# Mutations at the interface of a minibinder and a DipZ domain protein

A phenylalanine one residue from the end of the target chain marks the binding site, on a strand where aromatic and small side chains alternate. The target is a DipZ thioredoxin-like C-terminal domain-containing protein from Alphaproteobacteria, possibly a single domain of it, and the binder is a 64-residue minibinder.

Target sequence: MHERPRAELQIRNRLRPNAYRPKGDWTVCKDNATLNQPGGAITCRFHARDLHLVLGPSADDKPPRFKVLVDGKAPGADHGAYIDENGDGTMSDQRLYQLVRQSGAVGGRLFEIQFLDVGAQAFAFTFG

Starting binder sequence: GKVIQNFQHLFIKNGKIVTVNASIPLDEDDEEVTVTLELDDGSKAKVTLKKDKDGFSPVSLKLQ

Modelled complex:
Amino acid sequence: MHERPRAELQIRNRLRPNAYRPKGDWTVCKDNATLNQPGGAITCRFHARDLHLVLGPSADDKPPRFKVLVDGKAPGADHGAYIDENGDGTMSDQRLYQLVRQSGAVGGRLFEIQFLDVGAQAFAFTFG
Amino acid sequence: GKVIQNFQHLFIKNGKIVTVNASIPLDEDDEEVTVTLELDDGSKAKVTLKKDKDGFSPVSLKLQ
């Protein structure tokens, strides 16, 4: 049983098991996690204006598609620059993708990204 | 003058998650800023921030 008395991701340098939660069939590499089968996901609770994720495709053919949810719903007005208001996006190259920018008051939210195609690689999160 | 923006970064490094919290003083007259952060395991990362209409946001994040 892990102790979780307070949010740890944002204020101190303590690893929190639920701050980053991959689902599906992933290979954990030296500097990334690589999705082996379609239908994987990553969830994360955050409290920041912006959420960015460093993503990239493992192959150069068809850019992997993904869908972002915020609190279980389409991001709407909170969509970042690399997705539409329905949460749909693609990763054509390795870069920092702005996925969420909260348009109103900044609150704690549950982020989820669903990977529709194989070959997604995840490297890092940035909240700010 | 300068404003401070706070960021949290999570990296996968050697199969583990490594975290850094950064308070970055940013000059509103700058268009782009690159900073080097020290992670809690002593390794380093570079973050490039670019000004947009809503303040600064990261455009590059690389482990060294």

All structures and effects described here come from computational prediction rather than measurement.

In the starting model, binder strand 1 pairs with the target's C-terminal strand: Gln8, Leu10 and Ile12 form backbone hydrogen bonds with target Phe127, Phe125 and Phe123, respectively. Binder strand 5 lies over target His52, Val54 and Leu96, and the loop before it forms salt bridges with target Arg101. Each design is made from the current lead, initially the starting binder, and its mutations are carried forward only if predicted binding improves.

## The contact faces of strands 1 and 5

The first design combines F56L and S57Y in strand 5. Binder Phe56 makes a backbone hydrogen bond to target Arg49, while Ser57 grazes target Asp50, His52 and Arg101. The bottom line on this pair is much poorer predicted binding. The variant cannot be placed on the target with confidence, so its contacts are unknown. A tyrosine may be too bulky beside these polar residues, or the phenylalanine may help support the strand.

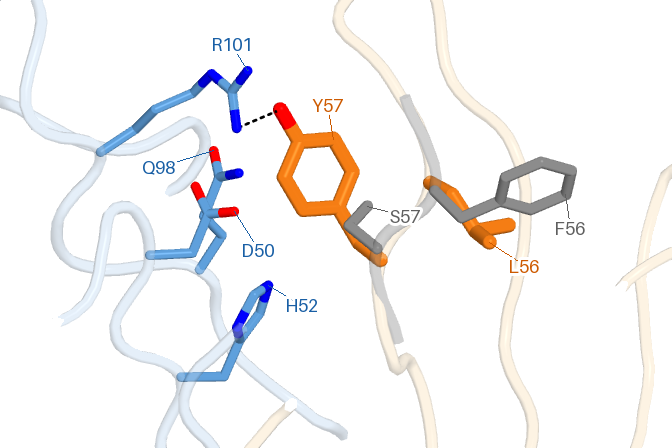
Binder mutations F56L and S57Y near target Asp50, His52 and Arg101, with old side chains in gray, new ones in orange and target residues in blue. Only one of the repeated predictions is pictured each time, with dashes for its possible hydrogen bonds; some don't hold up in repeat predictions, and the text doesn't count them.

Q8E puts a negative charge on a strand 1 residue that rests against target Phe127 and pairs with its backbone. Applied to the current lead, it yields a binder predicted to be looser. No reliable complex emerges. Glutamate is nearly the same shape as glutamine, so the likely cause is the added charge or the loss of the amide's hydrogen bond donor.

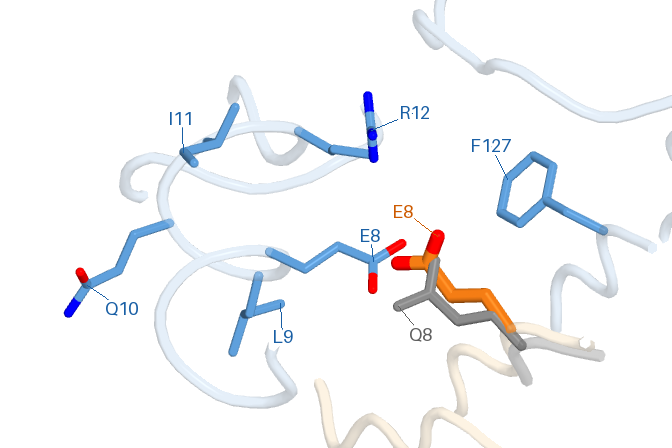
Binder mutation Q8E with target Glu8, Gln10, Arg12 and Phe127.

L10I and F11H alter the middle of strand 1, where binder Leu10 pairs with target Phe125 and leans on Phe127, and binder Phe11 covers target Ala124. Set against the current lead, this design is predicted to underperform by a wide margin. Its position on the target is uncertain. Branching close to the backbone at position 10 and a more polar ring at position 11 could each disturb the hydrophobic fit.

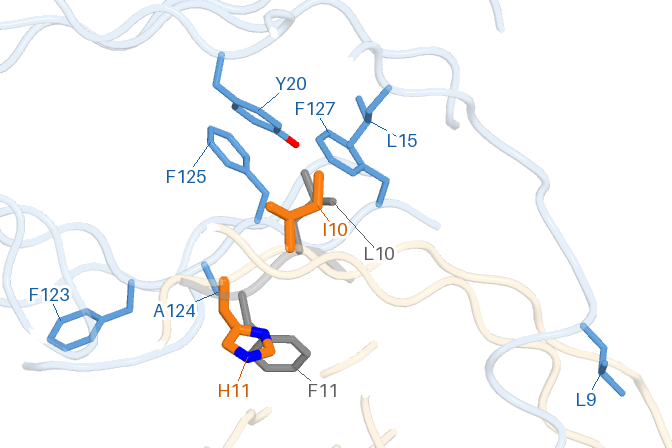
Binder mutations L10I and F11H beside target Phe123, Ala124, Phe125 and Phe127.

The next design pairs V20T with P58I. Binder Val20, in strand 2, has no consistent target contact, whereas Pro58 sits against target His52, Leu96 and Thr126. When both mutations enter the current lead, modelled binding weakens. No dependable structure is available. The proline is the likelier source, since its compact ring both meets the target and restrains the backbone, but the two mutations are not separated.

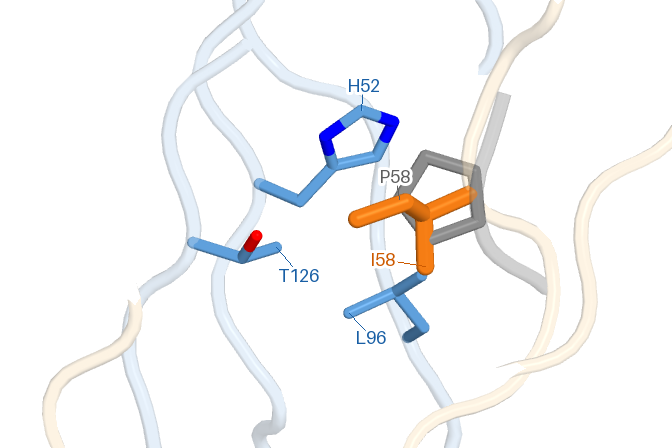
Binder mutation P58I among target His52, Leu96 and Thr126.

Q8N and L10M change the binder residues that pair with target Phe127 and Phe125, and both original residues lie against Phe127. Together they render the binder far less potent in the prediction. The binding arrangement is unresolved. A shorter amide may fit poorly at position 8, and a flexible methionine may add to the cost, though neither can be blamed alone.

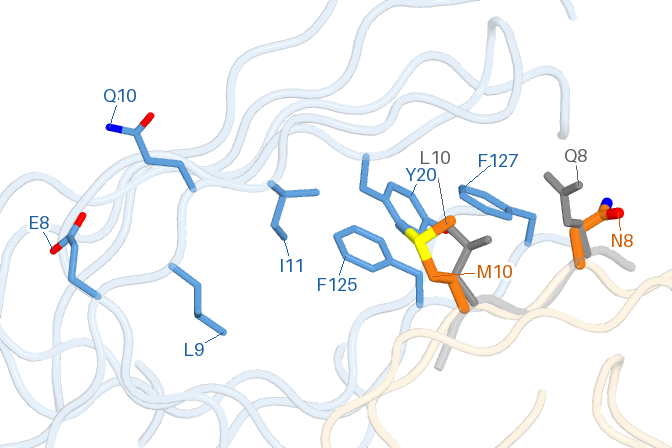
Binder mutations Q8N and L10M near target Tyr20, Phe125 and Phe127.

L10V shortens the same binder leucine, next to target Phe127, and V59N replaces a strand 5 valine that only brushes target Leu96. The net result is poorer computed binding. Val10 keeps the backbone bond but lies against target Phe125 instead of Phe127, and Asn59 stays at the edge of Leu96. Binder Phe11 also loses target Ala124, and binder Phe56 loses its bond to target Arg49. Valine may lack the reach to seat strand 1 well, although Asn59 could contribute.

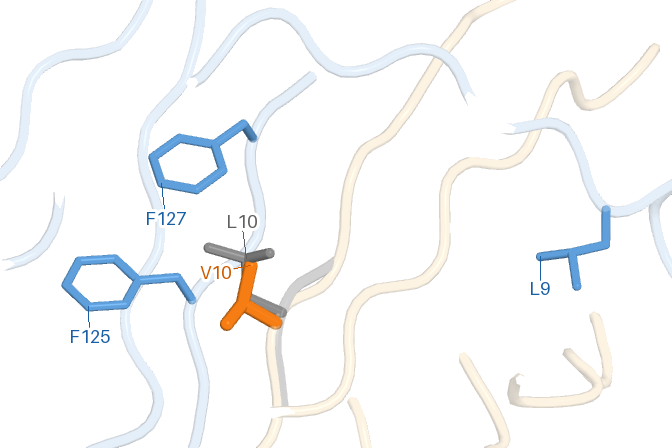
Binder mutation L10V with target Leu9, Phe125 and Phe127.

## The end of strand 1 and the loop around target Asn32

I12H replaces a binder isoleucine that contacts target Asp31, Asn32 and Ala33 and pairs with the backbone of Phe123. Applied to the current lead, still the starting binder, it yields a much looser predicted complex. The new contacts cannot be assigned reliably. One plausible reason is that histidine brings polar ring nitrogens into a place that offers them no suitable partners.

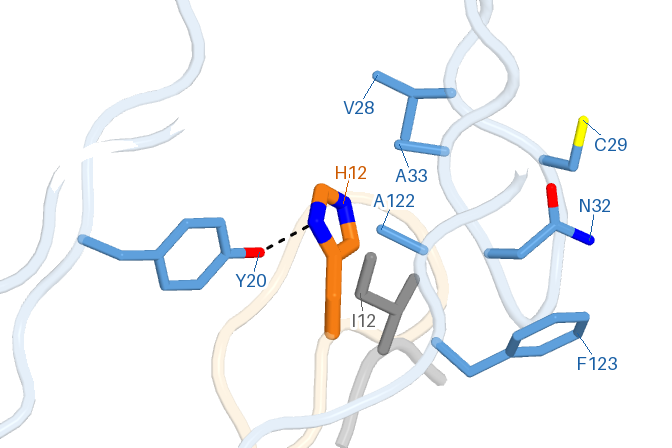
Binder mutation I12H near target Tyr20, Asn32, Ala33 and Phe123.

I12F exchanges that isoleucine, beside target Asp31 to Ala33, for a nonpolar aromatic ring. Compared with the current lead, this design is predicted to outperform it, and I12F is carried forward. The binder shifts, and Phe12 lies against target Tyr20, Asn32, Ile42, Ala122, Phe123 and Phe125. It keeps the backbone bond to Phe123 and adds one to Asn32, while binder Asn14 gains a backbone bond to target Cys29. The larger ring appears to fill a mostly hydrophobic pocket and let the adjoining backbone pair more fully.

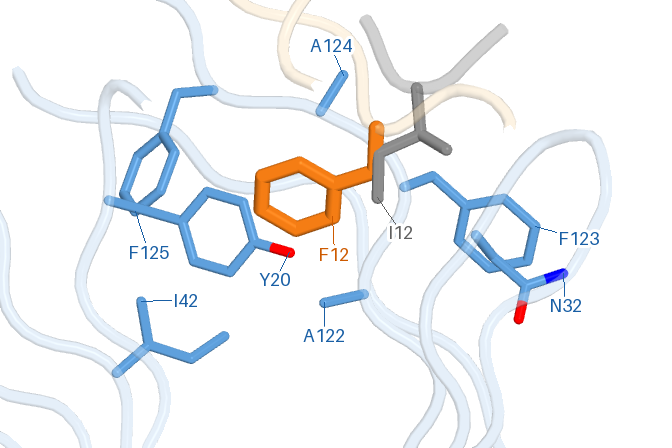
Binder mutation I12F among target Tyr20, Asn32, Ile42, Phe123 and Phe125.

F12I takes the ring back out of this pocket, and S23E adds a charge at a strand 2 position with no persistent target contact. When the pair is introduced into the current lead, predicted binding is greatly weakened. The binder moves again. Ile12 touches target Tyr20, Asp31, Asn32, Ala122 and Phe123 but misses Ile42 and Phe125, and the bond from binder Asn14 to target Cys29 disappears. This supports a need for the ring's reach, though Glu23 may account for part of the loss.

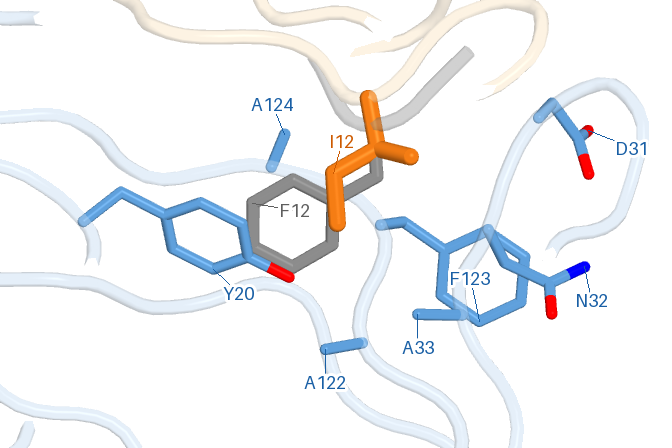
Binder mutation F12I with target Tyr20, Asp31, Asn32, Ala122 and Phe123.

## The paired strand and its flanks

V3I changes a strand 1 residue without a stable target contact, and S57I replaces the binder serine that skims target Arg49, Asp50, His52 and Arg101. These mutations render the binder more potent in the model, and both join the current lead. Ile3 still makes no lasting contact, Ile57 only grazes Asp50 and Arg101, and binder Asp54 loses its backbone bond to target Arg49. The contacts do not explain the gain. Isoleucine favors strand conformations, so it may steady the binder's own sheet.

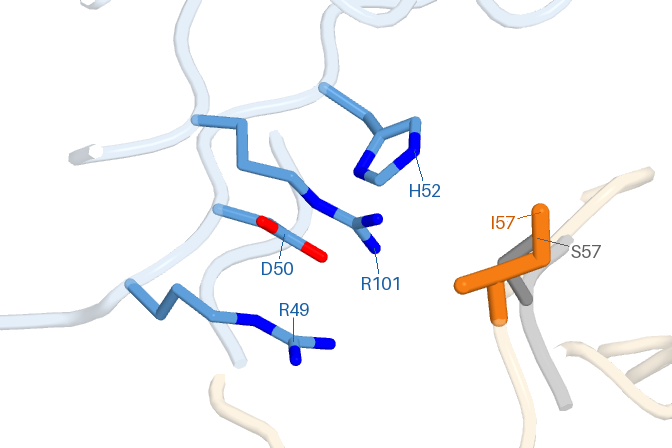
Binder mutation S57I beside target Arg49, Asp50, His52 and Arg101.

I17L and L63Y affect binder residues that meet target loops: Ile17 rests on target Tyr20, and Leu63 on target Asp31. The overall result is much poorer expected binding. The model finds no convincing placement. Altered branching next to Tyr20 or a large ring next to Asp31 could each spoil the fit against these loops.

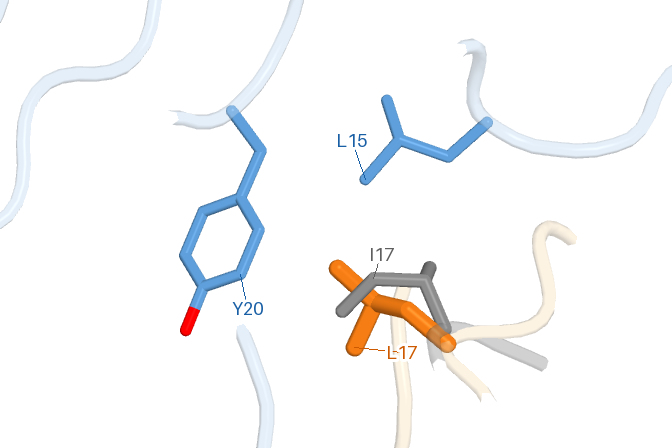
Binder mutation I17L with target Leu15 and Tyr20.

L10M returns, this time with A22L. In the current lead, binder Leu10 contacts target Phe125 and Phe127, while Ala22 has no regular partner on the target. Applied here, the pair yields a binder predicted to be about equivalent, and it is not retained.

The binder nevertheless shifts. Met10 keeps its backbone bond and touches target Pro17, Asn18 and Phe127, and binder Leu22 and Val35 reach target Leu9. Binder Gln8 gains hydrogen bonds to the backbone of target Arg16 and Asn18 but no longer packs against Phe127, and binder Phe7 leaves target Thr126. The new contacts with the target's N-terminal region seem to offset those lost.

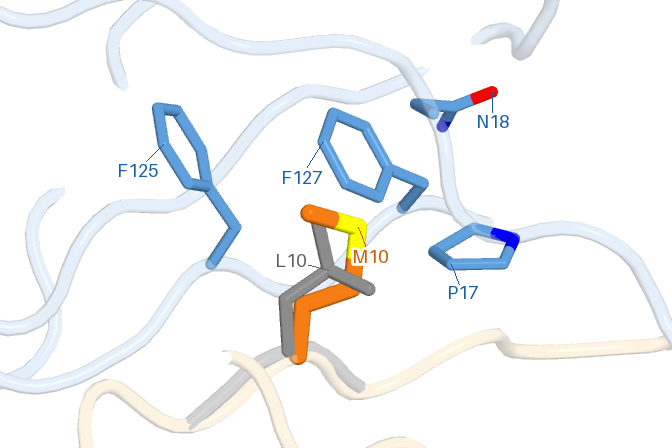
Binder mutation L10M near target Pro17, Asn18, Phe125 and Phe127.

Q8Y adds a ring where binder Gln8 meets target Phe127, and F11M removes the ring that covers target Ala124. In predicted standing, this design falls far below the current lead. It has no trustworthy bound structure. Tyrosine may crowd the end of the paired strands, or methionine may cover the small alanine less well than a flat ring does.

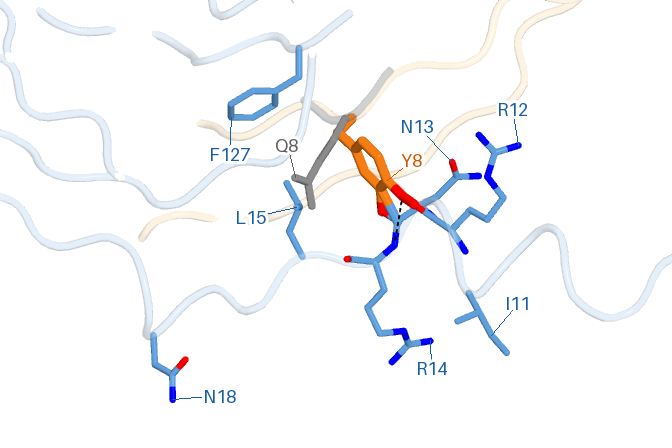
Binder mutation Q8Y with target Arg12, Asn13, Asn18 and Phe127.

## The surface around target Arg101 and Leu96

V20S makes a noncontacting strand 2 residue small and polar, and D52E lengthens a binder loop residue that forms a salt bridge with target Arg101. When they are introduced into the current lead, computed binding improves, and both are kept. Ser20 has no sustained contact. Glu52 preserves the salt bridge, although it also lies near the like charge of target Asp50. The longer side chain may reach the arginine more comfortably, but the contacts show no clear gain and neither mutation is tested alone.

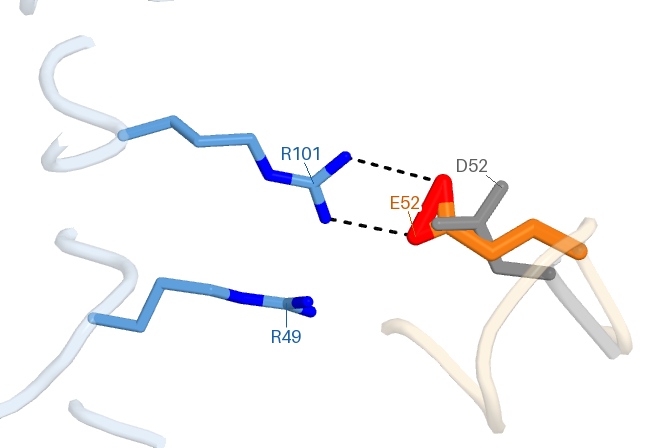
Binder mutation D52E with target Arg49 and Arg101.

V59I adds a carbon to the binder valine at the margin of target Leu96. It renders the binder neither appreciably more nor less potent in the prediction, so Val59 stays. Ile59 makes the same glancing contact, which suggests that a little extra bulk here finds nothing to fill.

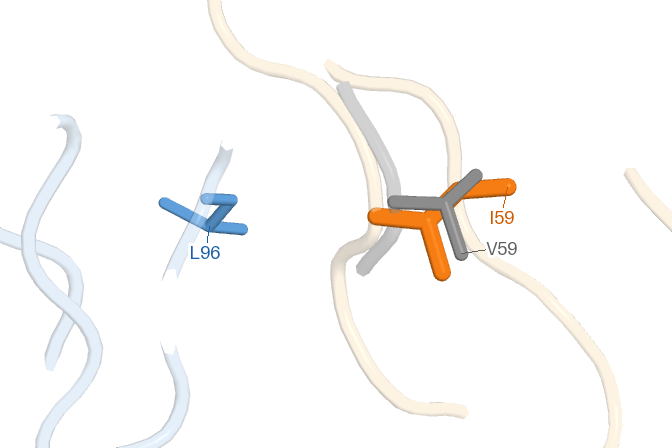
Binder mutation V59I beside target Leu96.

## The two ends of the strand pair

F12N places a small amide in the pocket lined by target Tyr20, Ile42 and Phe125, and I57Y replaces the binder isoleucine that lightly touches target Asp50 and Arg101. The bottom line is a large drop in predicted binding. The complex is not modelled with confidence. Loss of hydrophobic packing at position 12 is a likely cause, but Tyr57 also appears in the first design and may share responsibility.

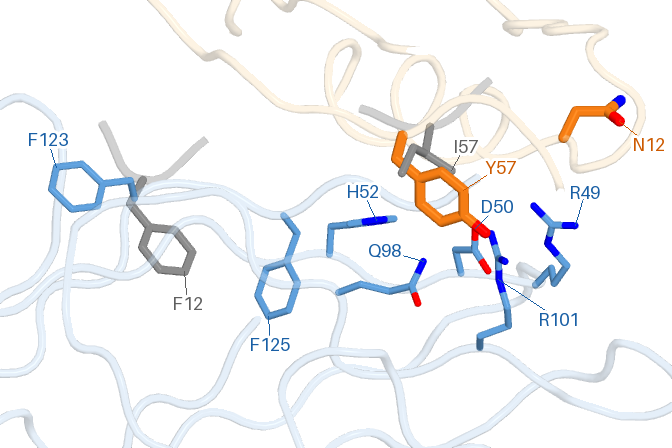
Binder mutations F12N and I57Y, laid onto the earlier design's pose, with target Asp50, His52, Arg101, Phe123 and Phe125.

Q8V and L63P change the binder residues lying against target Phe127 and Asp31, respectively. Applied to the current lead, they yield a binder expected to be far looser. Val8 retains both the backbone bond and the packing with Phe127, while Pro63 scarcely reaches Asp31. Proline lacks a backbone amide hydrogen and may distort the end of strand 5. Valine could also contribute, since every design that replaces Gln8 fares worse.

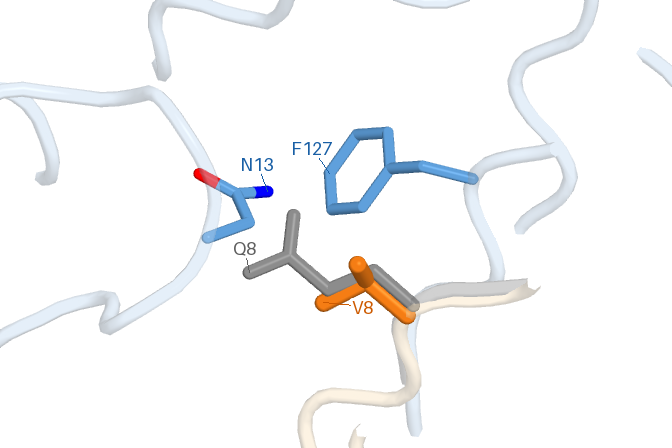
Binder mutation Q8V with target Asn13 and Phe127.

F7Y adds a hydroxyl to the binder ring on target Thr126 and Gly128, and F12L puts an aliphatic side chain in place of the ring that reaches target Ile42 and Phe125. When both enter the current lead, modelled binding is sharply weakened. Tyr7 keeps the same contacts. Leu12 still touches target Tyr20, Asn32, Ala122 and Phe123, but loses Ile42, Phe125 and the backbone bond to Asn32. The salt bridge from binder Glu52 to target Arg101 also breaks. Leucine, like isoleucine, appears too small for the pocket, although an effect of Tyr7 cannot be excluded.

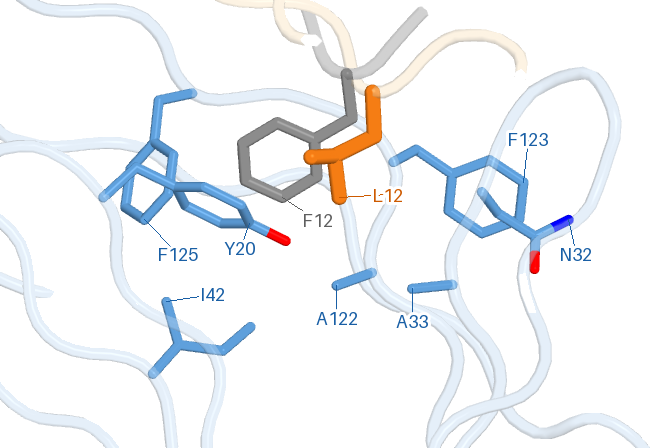
Binder mutation F12L among target Tyr20, Asn32, Ile42, Phe123 and Phe125.

## The whole interface

The best design overall carries V3I, I12F, V20S, D52E and S57I. It is predicted to bind far better than the starting binder, and its interface is modelled with confidence.

Final binder sequence: GKIIQNFQHLFFKNGKIVTSNASIPLDEDDEEVTVTLELDDGSKAKVTLKKEKDGFIPVSLKLQ

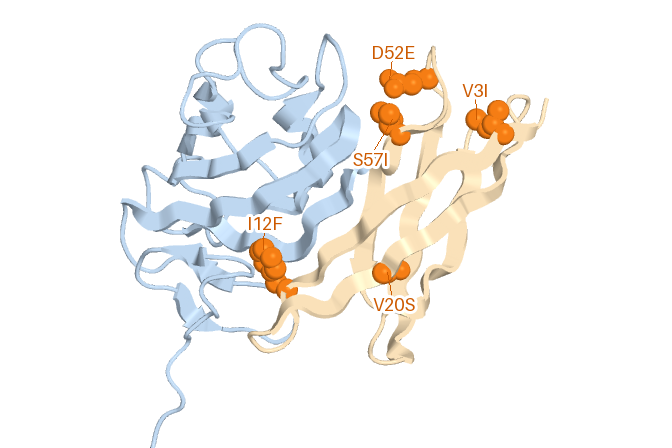
The final complex, with the target in pale blue, the binder in pale orange and side chains that differ from the start as orange spheres.

The predictions favor a binder strand that pairs with target Phe123, Phe125 and Phe127 through binder positions 12, 10 and 8. The clearest preference is for phenylalanine at position 12, the only gain traced to a single mutation, where the ring reaches target Ile42 and Phe125. Along the same binder strand, the favored design keeps a neutral glutamine at 8, leucine at 10, aromatic rings at 7 and 11, and His9 hydrogen bonded to target Thr126.

Around that strand, it retains binder Asn14 paired with target Cys29 and Lys30, and nonpolar binder residues on the flanks: Ile17 on target Tyr20, Pro58 on His52, Leu96 and Thr126, Leu61 on Val54 and Ala124, and Leu63 on Asp31. An acidic residue at binder position 52 faces target Arg101. Ile3 with Ile57, and Ser20 with Glu52, are supported only as pairs.

The predictions disfavor polar or smaller aliphatic residues at binder position 12 and a negative charge at 8. With less certainty, because the mutations come in pairs, they also disfavor valine or isoleucine at 10, tyrosine at 57, and replacement of Phe11, Ile17, Pro58 or Leu63.